A nanobody against an M67 family metallopeptidase from an Acidobacteriota bacterium

Target sequence: MEIRRAAVELMRAHARRALPHECCGLLIGDGAVIDRAVPARNLRASPDRYLIDPADHCAALRVARAAGLEVVGAYHSHPTGTLLPSEVDCREATYPEFIYAIVAPGRGRRPEVAAYRLARDAFQEIRLRVVS
Starting binder, a nanobody numbered sequentially along the chain: QVQLVETGGGLVQAGGSLRLSCAASGNIFGIYLMGWYRQAPGKQRELVAAIFSRGDIYYADSVQGRFTISRDNAKNAVYLQMNSLTPEDTAVYFCNALQRVPDRPFGLEEYWGQGTQVTVSS

A model of the two together, with the target as the first chain:
Amino acid sequence: MEIRRAAVELMRAHARRALPHECCGLLIGDGAVIDRAVPARNLRASPDRYLIDPADHCAALRVARAAGLEVVGAYHSHPTGTLLPSEVDCREATYPEFIYAIVAPGRGRRPEVAAYRLARDAFQEIRLRVVS
Amino acid sequence: QVQLVETGGGLVQAGGSLRLSCAASGNIFGIYLMGWYRQAPGKQRELVAAIFSRGDIYYADSVQGRFTISRDNAKNAVYLQMNSLTPEDTAVYFCNALQRVPDRPFGLEEYWGQGTQVTVSS
Repeated sequence: MEIRRAAVELMRAHARRALPHECCGLLIGDGAVIDRAVPARNLRASPDRYLIDPADHCAALRVARAAGLEVVGAYHSHPTGTLLPSEVDCREATYPEFIYAIVAPGRGRRPEVAAYRLARDAFQEIRLRVVS
Repeated sequence: QVQLVETGGGLVQAGGSLRLSCAASGNIFGIYLMGWYRQAPGKQRELVAAIFSRGDIYYADSVQGRFTISRDNAKNAVYLQMNSLTPEDTAVYFCNALQRVPDRPFGLEEYWGQGTQVTVSS
């Protein structure tokens, strides 16, 4: 699966701004490319949980429709820097075709995003390729 | 299509209570969330409380501890118990529902009630 560099950089910047809390947002694209990330309000001001504001989810659906794309997933950050899904992340994922991206807020590293899909009640990592 | 019908608004004295009810009817495939927004004159509509299908509940800071949201899944209904009301709670309260779209895995359809007036007198 491909992801645009601008989407990765937006997610990383959002993750840094939200510290010490998790950030979250929506991923917009098609079946092949994650075209952009749209920041959302995290209704849980928390370092280890997120809940996307439904108004921002609906706004992302409108952005996707206007671009001829779809909401294909969500992202959230781990302030600890881990790119592995937590037990809560795994338990709360319910959409088998949805992309779940995890981003770290770190600096001085190459862009760090890991993406997952739910398969047989467990996350399986998706191979991401950053494109311009 | 889904219709949302709100009941329970009205005039109440400060310190009093009201219970809002909202029922969804029509073509229901899967409710993702039901909740309540409010809009006071001259202000933007704000999310007051929501209950998600997986059980998560959200309250705005201004109502935490005073309002309680609950649901009846069999009736596709949501309730807002509003206690210790103040004049700042005066607004039109709108029921909101987000439903999954059957052919779009991450799509949501947004539905709104017509609103019910809550007026809290001093």

All structures and binding effects described here are computed predictions; none has been measured.

1. The first mutation is L33H, in CDR1. Carrying L33H, the binder is probably no different in strength from the template, meaning the best design so far, so the template stays as it is. Leu33 of the binder rests against the target's Pro54, and His33 does the same. The likely reason for the tie is that either side chain offers enough surface to cover that proline. Small rearrangements elsewhere, including a new hydrogen bond from binder Tyr37 to the backbone of target Ala55, bring no predicted net benefit.

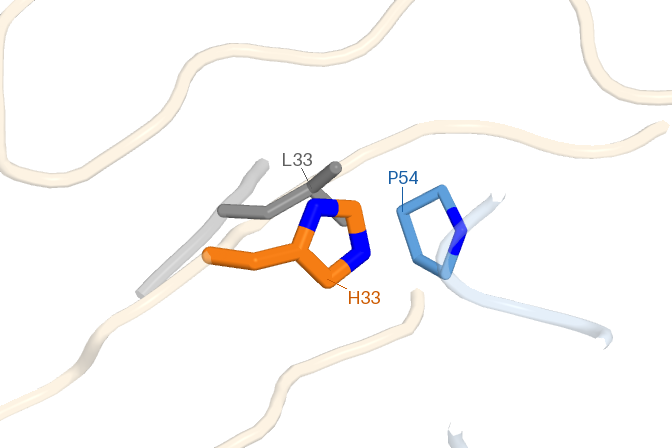
L33H, with the old side chain in gray, the new one in orange and the target's Pro54 in blue. The close-ups each come from a single predicted structure, whose polar contacts are dashed; only those that persist from model to model count as bonds in the text.

2. The binder is changed by E110W, in CDR3. What follows for binding is a predicted impairment, and the template is kept. Glu110 sits against target Cys58 and forms a salt bridge with target Arg62. Trp110 touches more of the target, reaching Pro54, His57, Cys58 and Leu61, but it has no charge to pair with Arg62, which may be why the extra contact does not pay. The whole binder also shifts, and binder Asp56 loses its salt bridge with target Arg44.

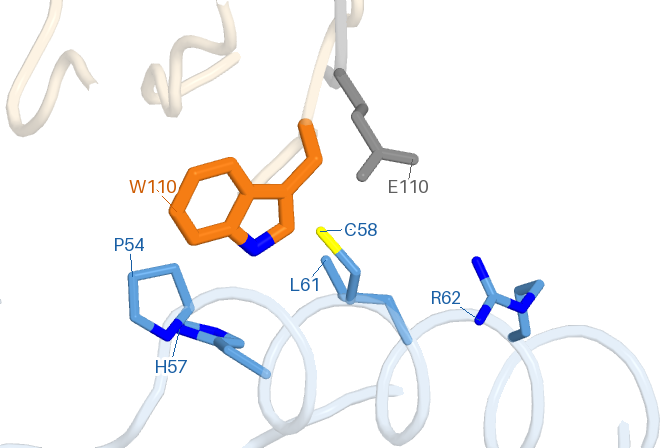
E110W beside the target's Pro54, His57, Cys58, Leu61 and Arg62.

3. Next comes L108Y, also in CDR3. L108Y renders the binder much less potent at binding the target, according to the model, and the template stands. Leu108 packs against target His57 and Leu61; Tyr108 keeps only Leu61. The binder moves as a whole, and Asp56 in CDR2 loses both its salt bridge with target Arg44 and its contact with target Leu51. The larger, more polar tyrosine probably fits poorly in the space that leucine occupies.

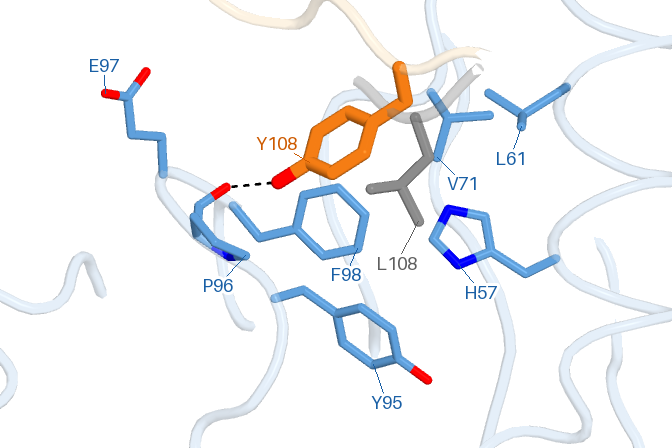
L108Y near the target's His57, Leu61, Val71 and Tyr95, with the old binder laid onto the new pose.

4. Binding to the target is what is examined for the F52V variant, and the predicted result is a loss relative to the template, which remains in place. Phe52, in CDR2, packs against target Leu51. Val52 hardly reaches that leucine, and the binder's pose shifts. Valine is nonpolar too, so the likely problem is size: it is too small to fill the place of the phenylalanine. Binder Tyr37 gains contacts with target Ala55, but these do not make up the difference.

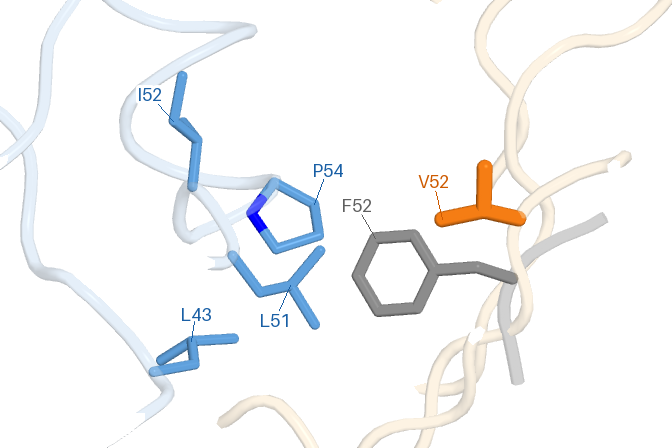
F52V near the target's Leu43, Leu51, Ile52 and Pro54.

5. If F106V is tested, it should come out far behind the template, so the mutation is not kept. Phe106 is a CDR3 residue lying across target Val72, Tyr95, Glu97 and Phe98. Val106 holds on to Glu97 and Phe98 only, and the binder shifts on the surface. Losing the broad aromatic ring probably costs more than is returned by the new hydrogen bonds, one from binder Tyr32 to target His57 and one from binder Tyr37 to the backbone of target Ala55.

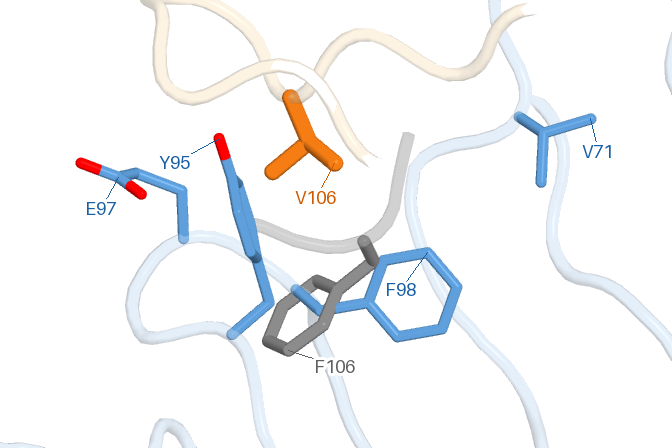
F106V near the target's Val71, Tyr95, Glu97 and Phe98, with the old binder laid onto the new pose.

6. Computed D56S vs. the template: the outcome is flat for binding, and the template does not change. Asp56, in CDR2, forms a salt bridge with target Arg44 and packs on target Leu51, but it also lies close to target Glu92, which has the same charge. Ser56 gives up all of this and just grazes Glu92. One plausible reading is that losing the attraction to Arg44 is offset by losing the repulsion from Glu92. A new salt bridge between binder Arg104 and target Glu70 may also help.

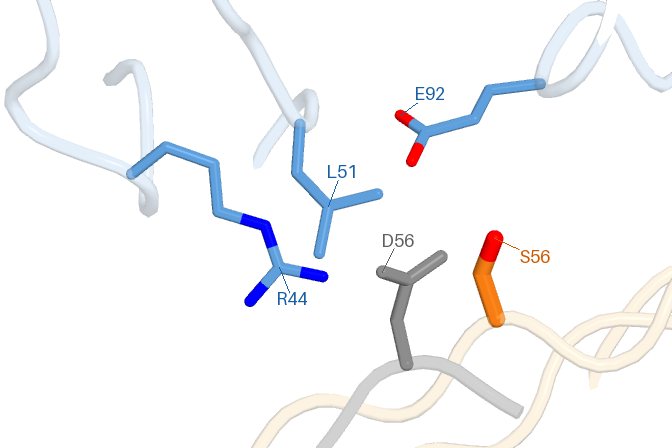
D56S near the target's Arg44, Leu51 and Glu92.

7. The mutation here is G107R, in CDR3. Carrying G107R, the binder is probably much weaker than the template, which is retained. Gly107 has only a marginal contact with target Leu61. Arg107 packs on target Glu70 and forms a salt bridge with it, which on paper looks like an improvement. The contacts therefore do not explain the predicted loss. A long side chain may simply be hard to accommodate where the loop had none.

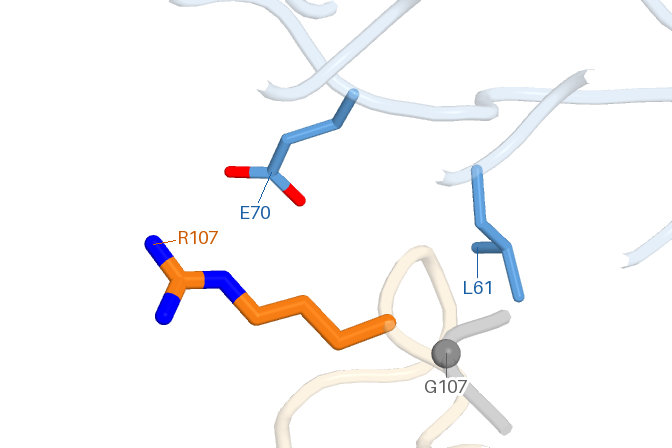
G107R near the target's Leu61 and Glu70.

8. The binder is changed by Y32L, in CDR1. What follows for binding is a predicted enhancement, and this design becomes the template. Tyr32 only grazes target His57 and Tyr95, whereas Leu32 packs properly against Tyr95. A nonpolar side chain probably suits the face of that aromatic ring. Binder Tyr37 also gains its contacts with target Ala55, but the same gain appears in designs that did not improve, so it is not a sufficient explanation. Binder Phe106 gives up target Tyr95 and Phe98.

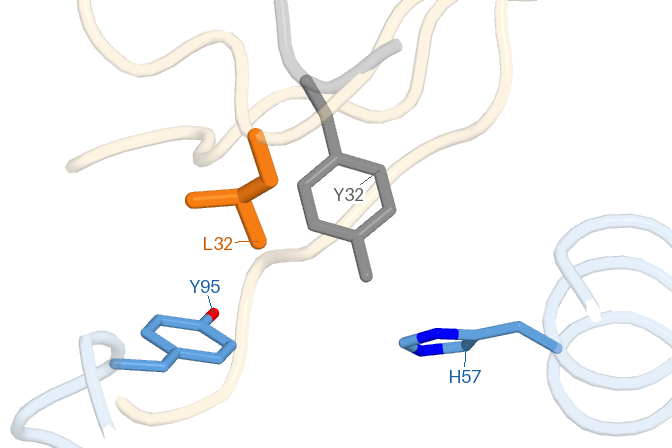
Y32L near the target's His57 and Tyr95.

9. L33H returns, now on the new template. L33H renders the binder neither more nor less potent at binding the target, by prediction, and the template is unchanged. As before, both Leu33 and His33 pack on target Pro54, which probably accounts for the tie. Around them the changes are mixed: binder Phe106 picks up target Phe98, while binder Arg104 comes near target Arg65, a like charge, and binder Leu108 exchanges target His57 for Leu61.

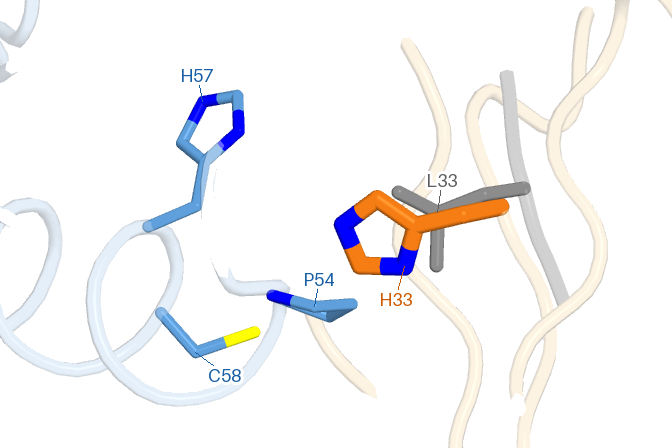
L33H on the newer template, near the target's Pro54, His57 and Cys58.

10. Binding to the target is what is examined for the L98I variant, and the predicted result is a gain over the template, so the mutation is carried forward. Leu98, in CDR3, packs on target His57 and Cys58. Ile98 keeps both and adds target Leu61. The branched isoleucine probably fills this nonpolar patch a little better. Nearby, binder Arg104 now packs on target Glu70 and binder Phe106 on target Ile99, while binder Glu109 loses a salt bridge with target Arg65.

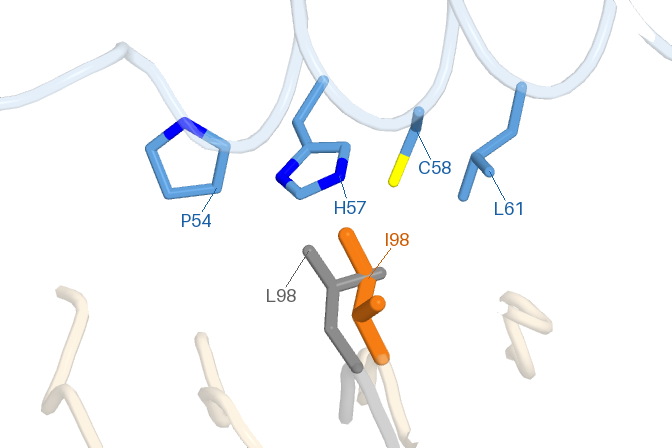
L98I near the target's Pro54, His57, Cys58 and Leu61.

11. If L108A is tested, it should come out ahead of the template, and it becomes the new one. On the template, Leu108 packs against target Leu61, Val71 and Phe98. Ala108 barely meets Leu61 and Glu70, so this CDR3 position improves while losing contact, and the contacts alone do not explain why. Since the larger tyrosine was predicted to do badly here, one inference is that the spot is cramped and favors a small side chain.

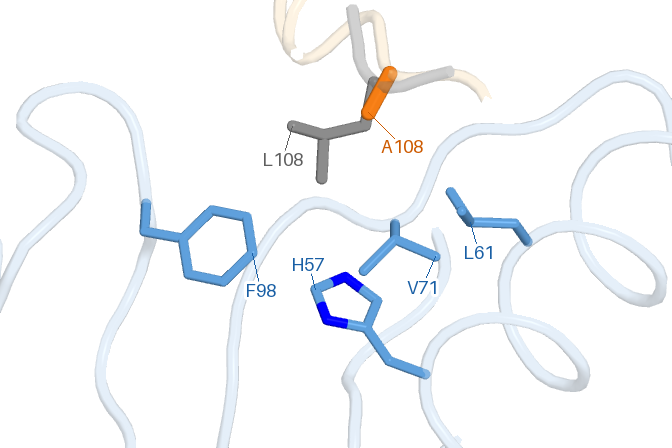
L108A near the target's His57, Leu61, Val71 and Phe98.

12. Computed I57A vs. the template: the outcome is negative for binding, and the template holds. Ile57, in CDR2, is at the edge of the interface, with slight contact to target Arg44, and Ala57 has no lasting contact at all. The more visible losses are next door, where binder Asp56 no longer packs on target Leu51 and binder Tyr58 loses its hydrogen bond to target Arg41. The bulk of isoleucine may help hold these neighbors in place.

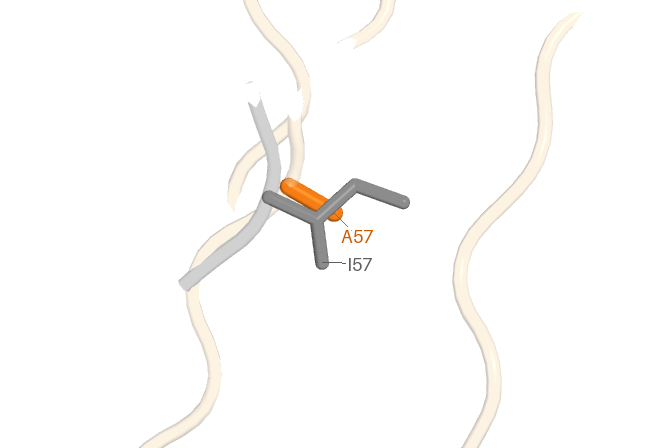
I57A, where no target residue lies close enough to be drawn.

13. This mutation is G107D, at the CDR3 glycine seen earlier with arginine. Carrying G107D, the binder is probably much weaker than the template, which is kept. Asp107 forms a salt bridge with target Arg65, and the backbone of binder Ala108 hydrogen-bonds to the same arginine. Against that, binder Ile98 loses target His57 and Leu61, and binder Phe106 loses target Gly31. With either charge at position 107, a new salt bridge fails to help, which suggests that the side chain itself is the burden.

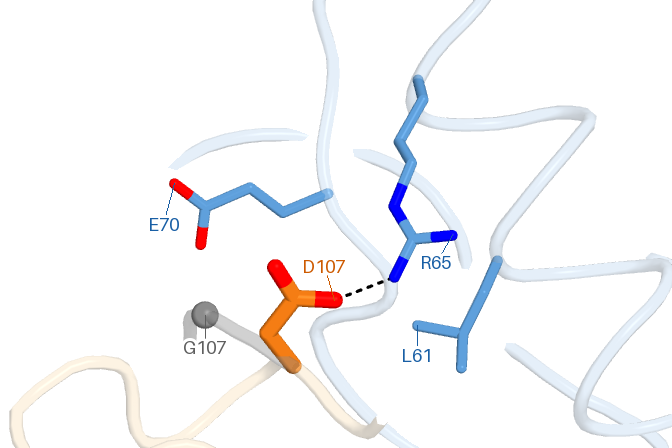
G107D near the target's Leu61, Arg65 and Glu70.

14. The binder is changed by E110L, in CDR3. What follows for binding is a large predicted impairment, and the template stays. Glu110 now forms salt bridges with both target Arg62 and target Arg65 while packing on target Cys58. Leu110 keeps the cysteine and loses both arginines. A nonpolar side chain cannot pair with their positive charges, the same shortcoming that tryptophan has at this position. A new contact between binder Arg100 and target Glu97 does not compensate.

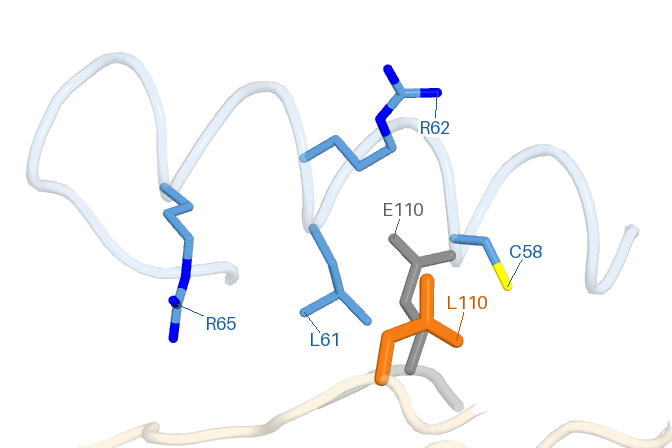
E110L near the target's Cys58, Leu61, Arg62 and Arg65.

15. F106D is another change at the CDR3 phenylalanine. F106D renders the binder far less potent at binding the target, by prediction, and the template is kept. Phe106 packs on target Gly31, Glu70, Val72 and Glu97. The model does not place Asp106 reliably, so its own contacts cannot be read. Still, aspartate lacks the aromatic surface and brings a negative charge to a site containing two glutamates, so repulsion is a likely part of the loss.

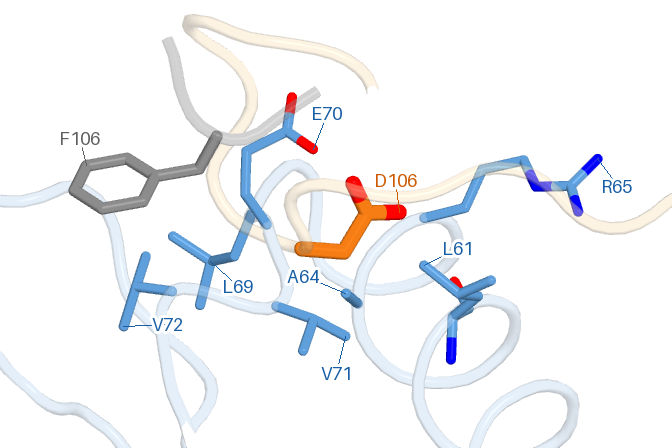
F106D near the target's Arg65, Glu70, Val71 and Val72, with the variant laid onto the earlier design's pose.

16. Binding to the target is what is examined for the R104N variant, and the predicted result is a large loss relative to the template, which is retained. Arg104, in CDR3, packs on target Glu70 and forms a salt bridge with it. Asn104 still manages a hydrogen bond to Glu70, but it is shorter and uncharged. The inference is that the positive charge matters here and that a neutral polar group is no substitute.

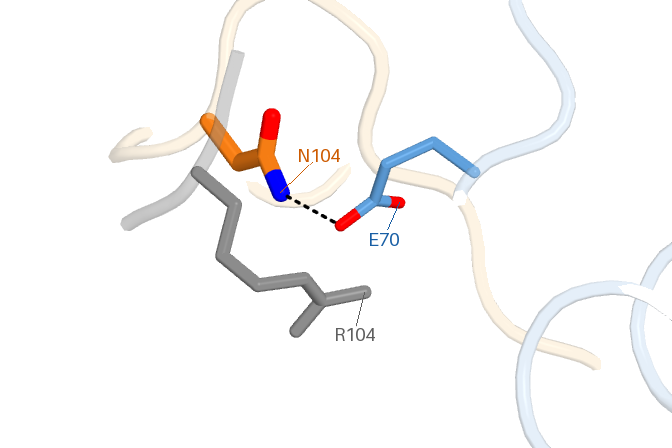
R104N beside the target's Glu70.

17. If R100G is tested, it should come out far behind the template, so the arginine stays. Arg100, in CDR3, forms a salt bridge with target Glu97. Glycine has no side chain to replace it, and the model gives no dependable placement for the residue. Loss of the charge pair is the simplest explanation, though added flexibility in the loop could contribute.

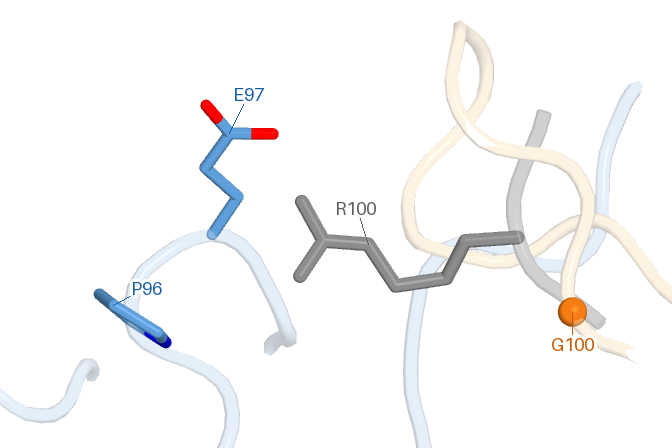
R100G near the target's Pro96 and Glu97.

18. Computed I98Q vs. the template: the outcome is strongly negative for binding, and the template is unchanged. Ile98 packs on target His57, Cys58 and Leu61 from CDR3. The predicted position of Gln98 is too uncertain for its contacts to be described. A polar side chain is probably a poor match for a patch that isoleucine and leucine cover with nonpolar surface.

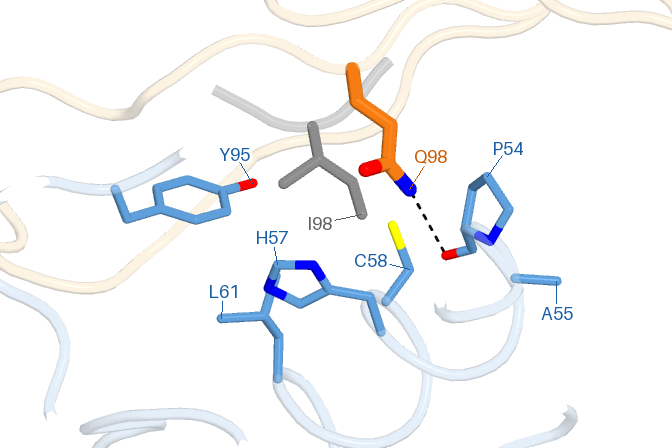
I98Q near the target's Pro54, His57, Cys58 and Leu61.

The best design overall is therefore the one carrying Y32L, L98I and L108A, and it is predicted to bind far more strongly than the starting binder.

Final binder: QVQLVETGGGLVQAGGSLRLSCAASGNIFGILLMGWYRQAPGKQRELVAAIFSRGDIYYADSVQGRFTISRDNAKNAVYLQMNSLTPEDTAVYFCNAIQRVPDRPFGAEEYWGQGTQVTVSS

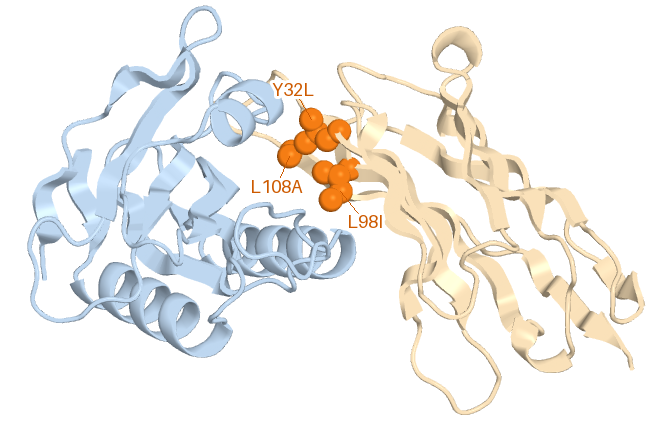
The whole final complex, with the target in pale blue, the binder in pale orange and the side chains that differ from the start as orange spheres.

What this target wants from a binder

The predictions favor a nonpolar center with charged residues placed to match the target around it. At the center, binder position 98 faces target His57, Cys58 and Leu61 and calls for a branched nonpolar side chain: isoleucine is favored over leucine, and glutamine is strongly disfavored. Position 106 needs a large aromatic, since both valine and aspartate are predicted to cost a great deal. Position 52 also favors phenylalanine over valine, against target Leu51. At position 32, leucine is preferred to tyrosine beside target Tyr95, though nothing else was tried there.

The charges need to be the right ones. Glu110 answers target Arg62 and Arg65, and neither tryptophan nor leucine replaces it. Arg104 answers target Glu70, and Arg100 answers target Glu97. Asp56 is a caution against counting every salt bridge as essential, because serine there was level on the starting design; it was not retried on the final one.

Some positions ask for restraint. Position 107 is best left as glycine, even when a charged side chain would find a partner. Position 108 favors alanine over leucine, and tyrosine does badly there. Position 33 tolerates leucine or histidine against target Pro54, so it offers little to gain from that exchange. Ile57 is worth keeping despite its slight contact.

Above all, more contact is not the same as better predicted binding: E110W and G107R add contacts and lose, while L108A gives them up and gains.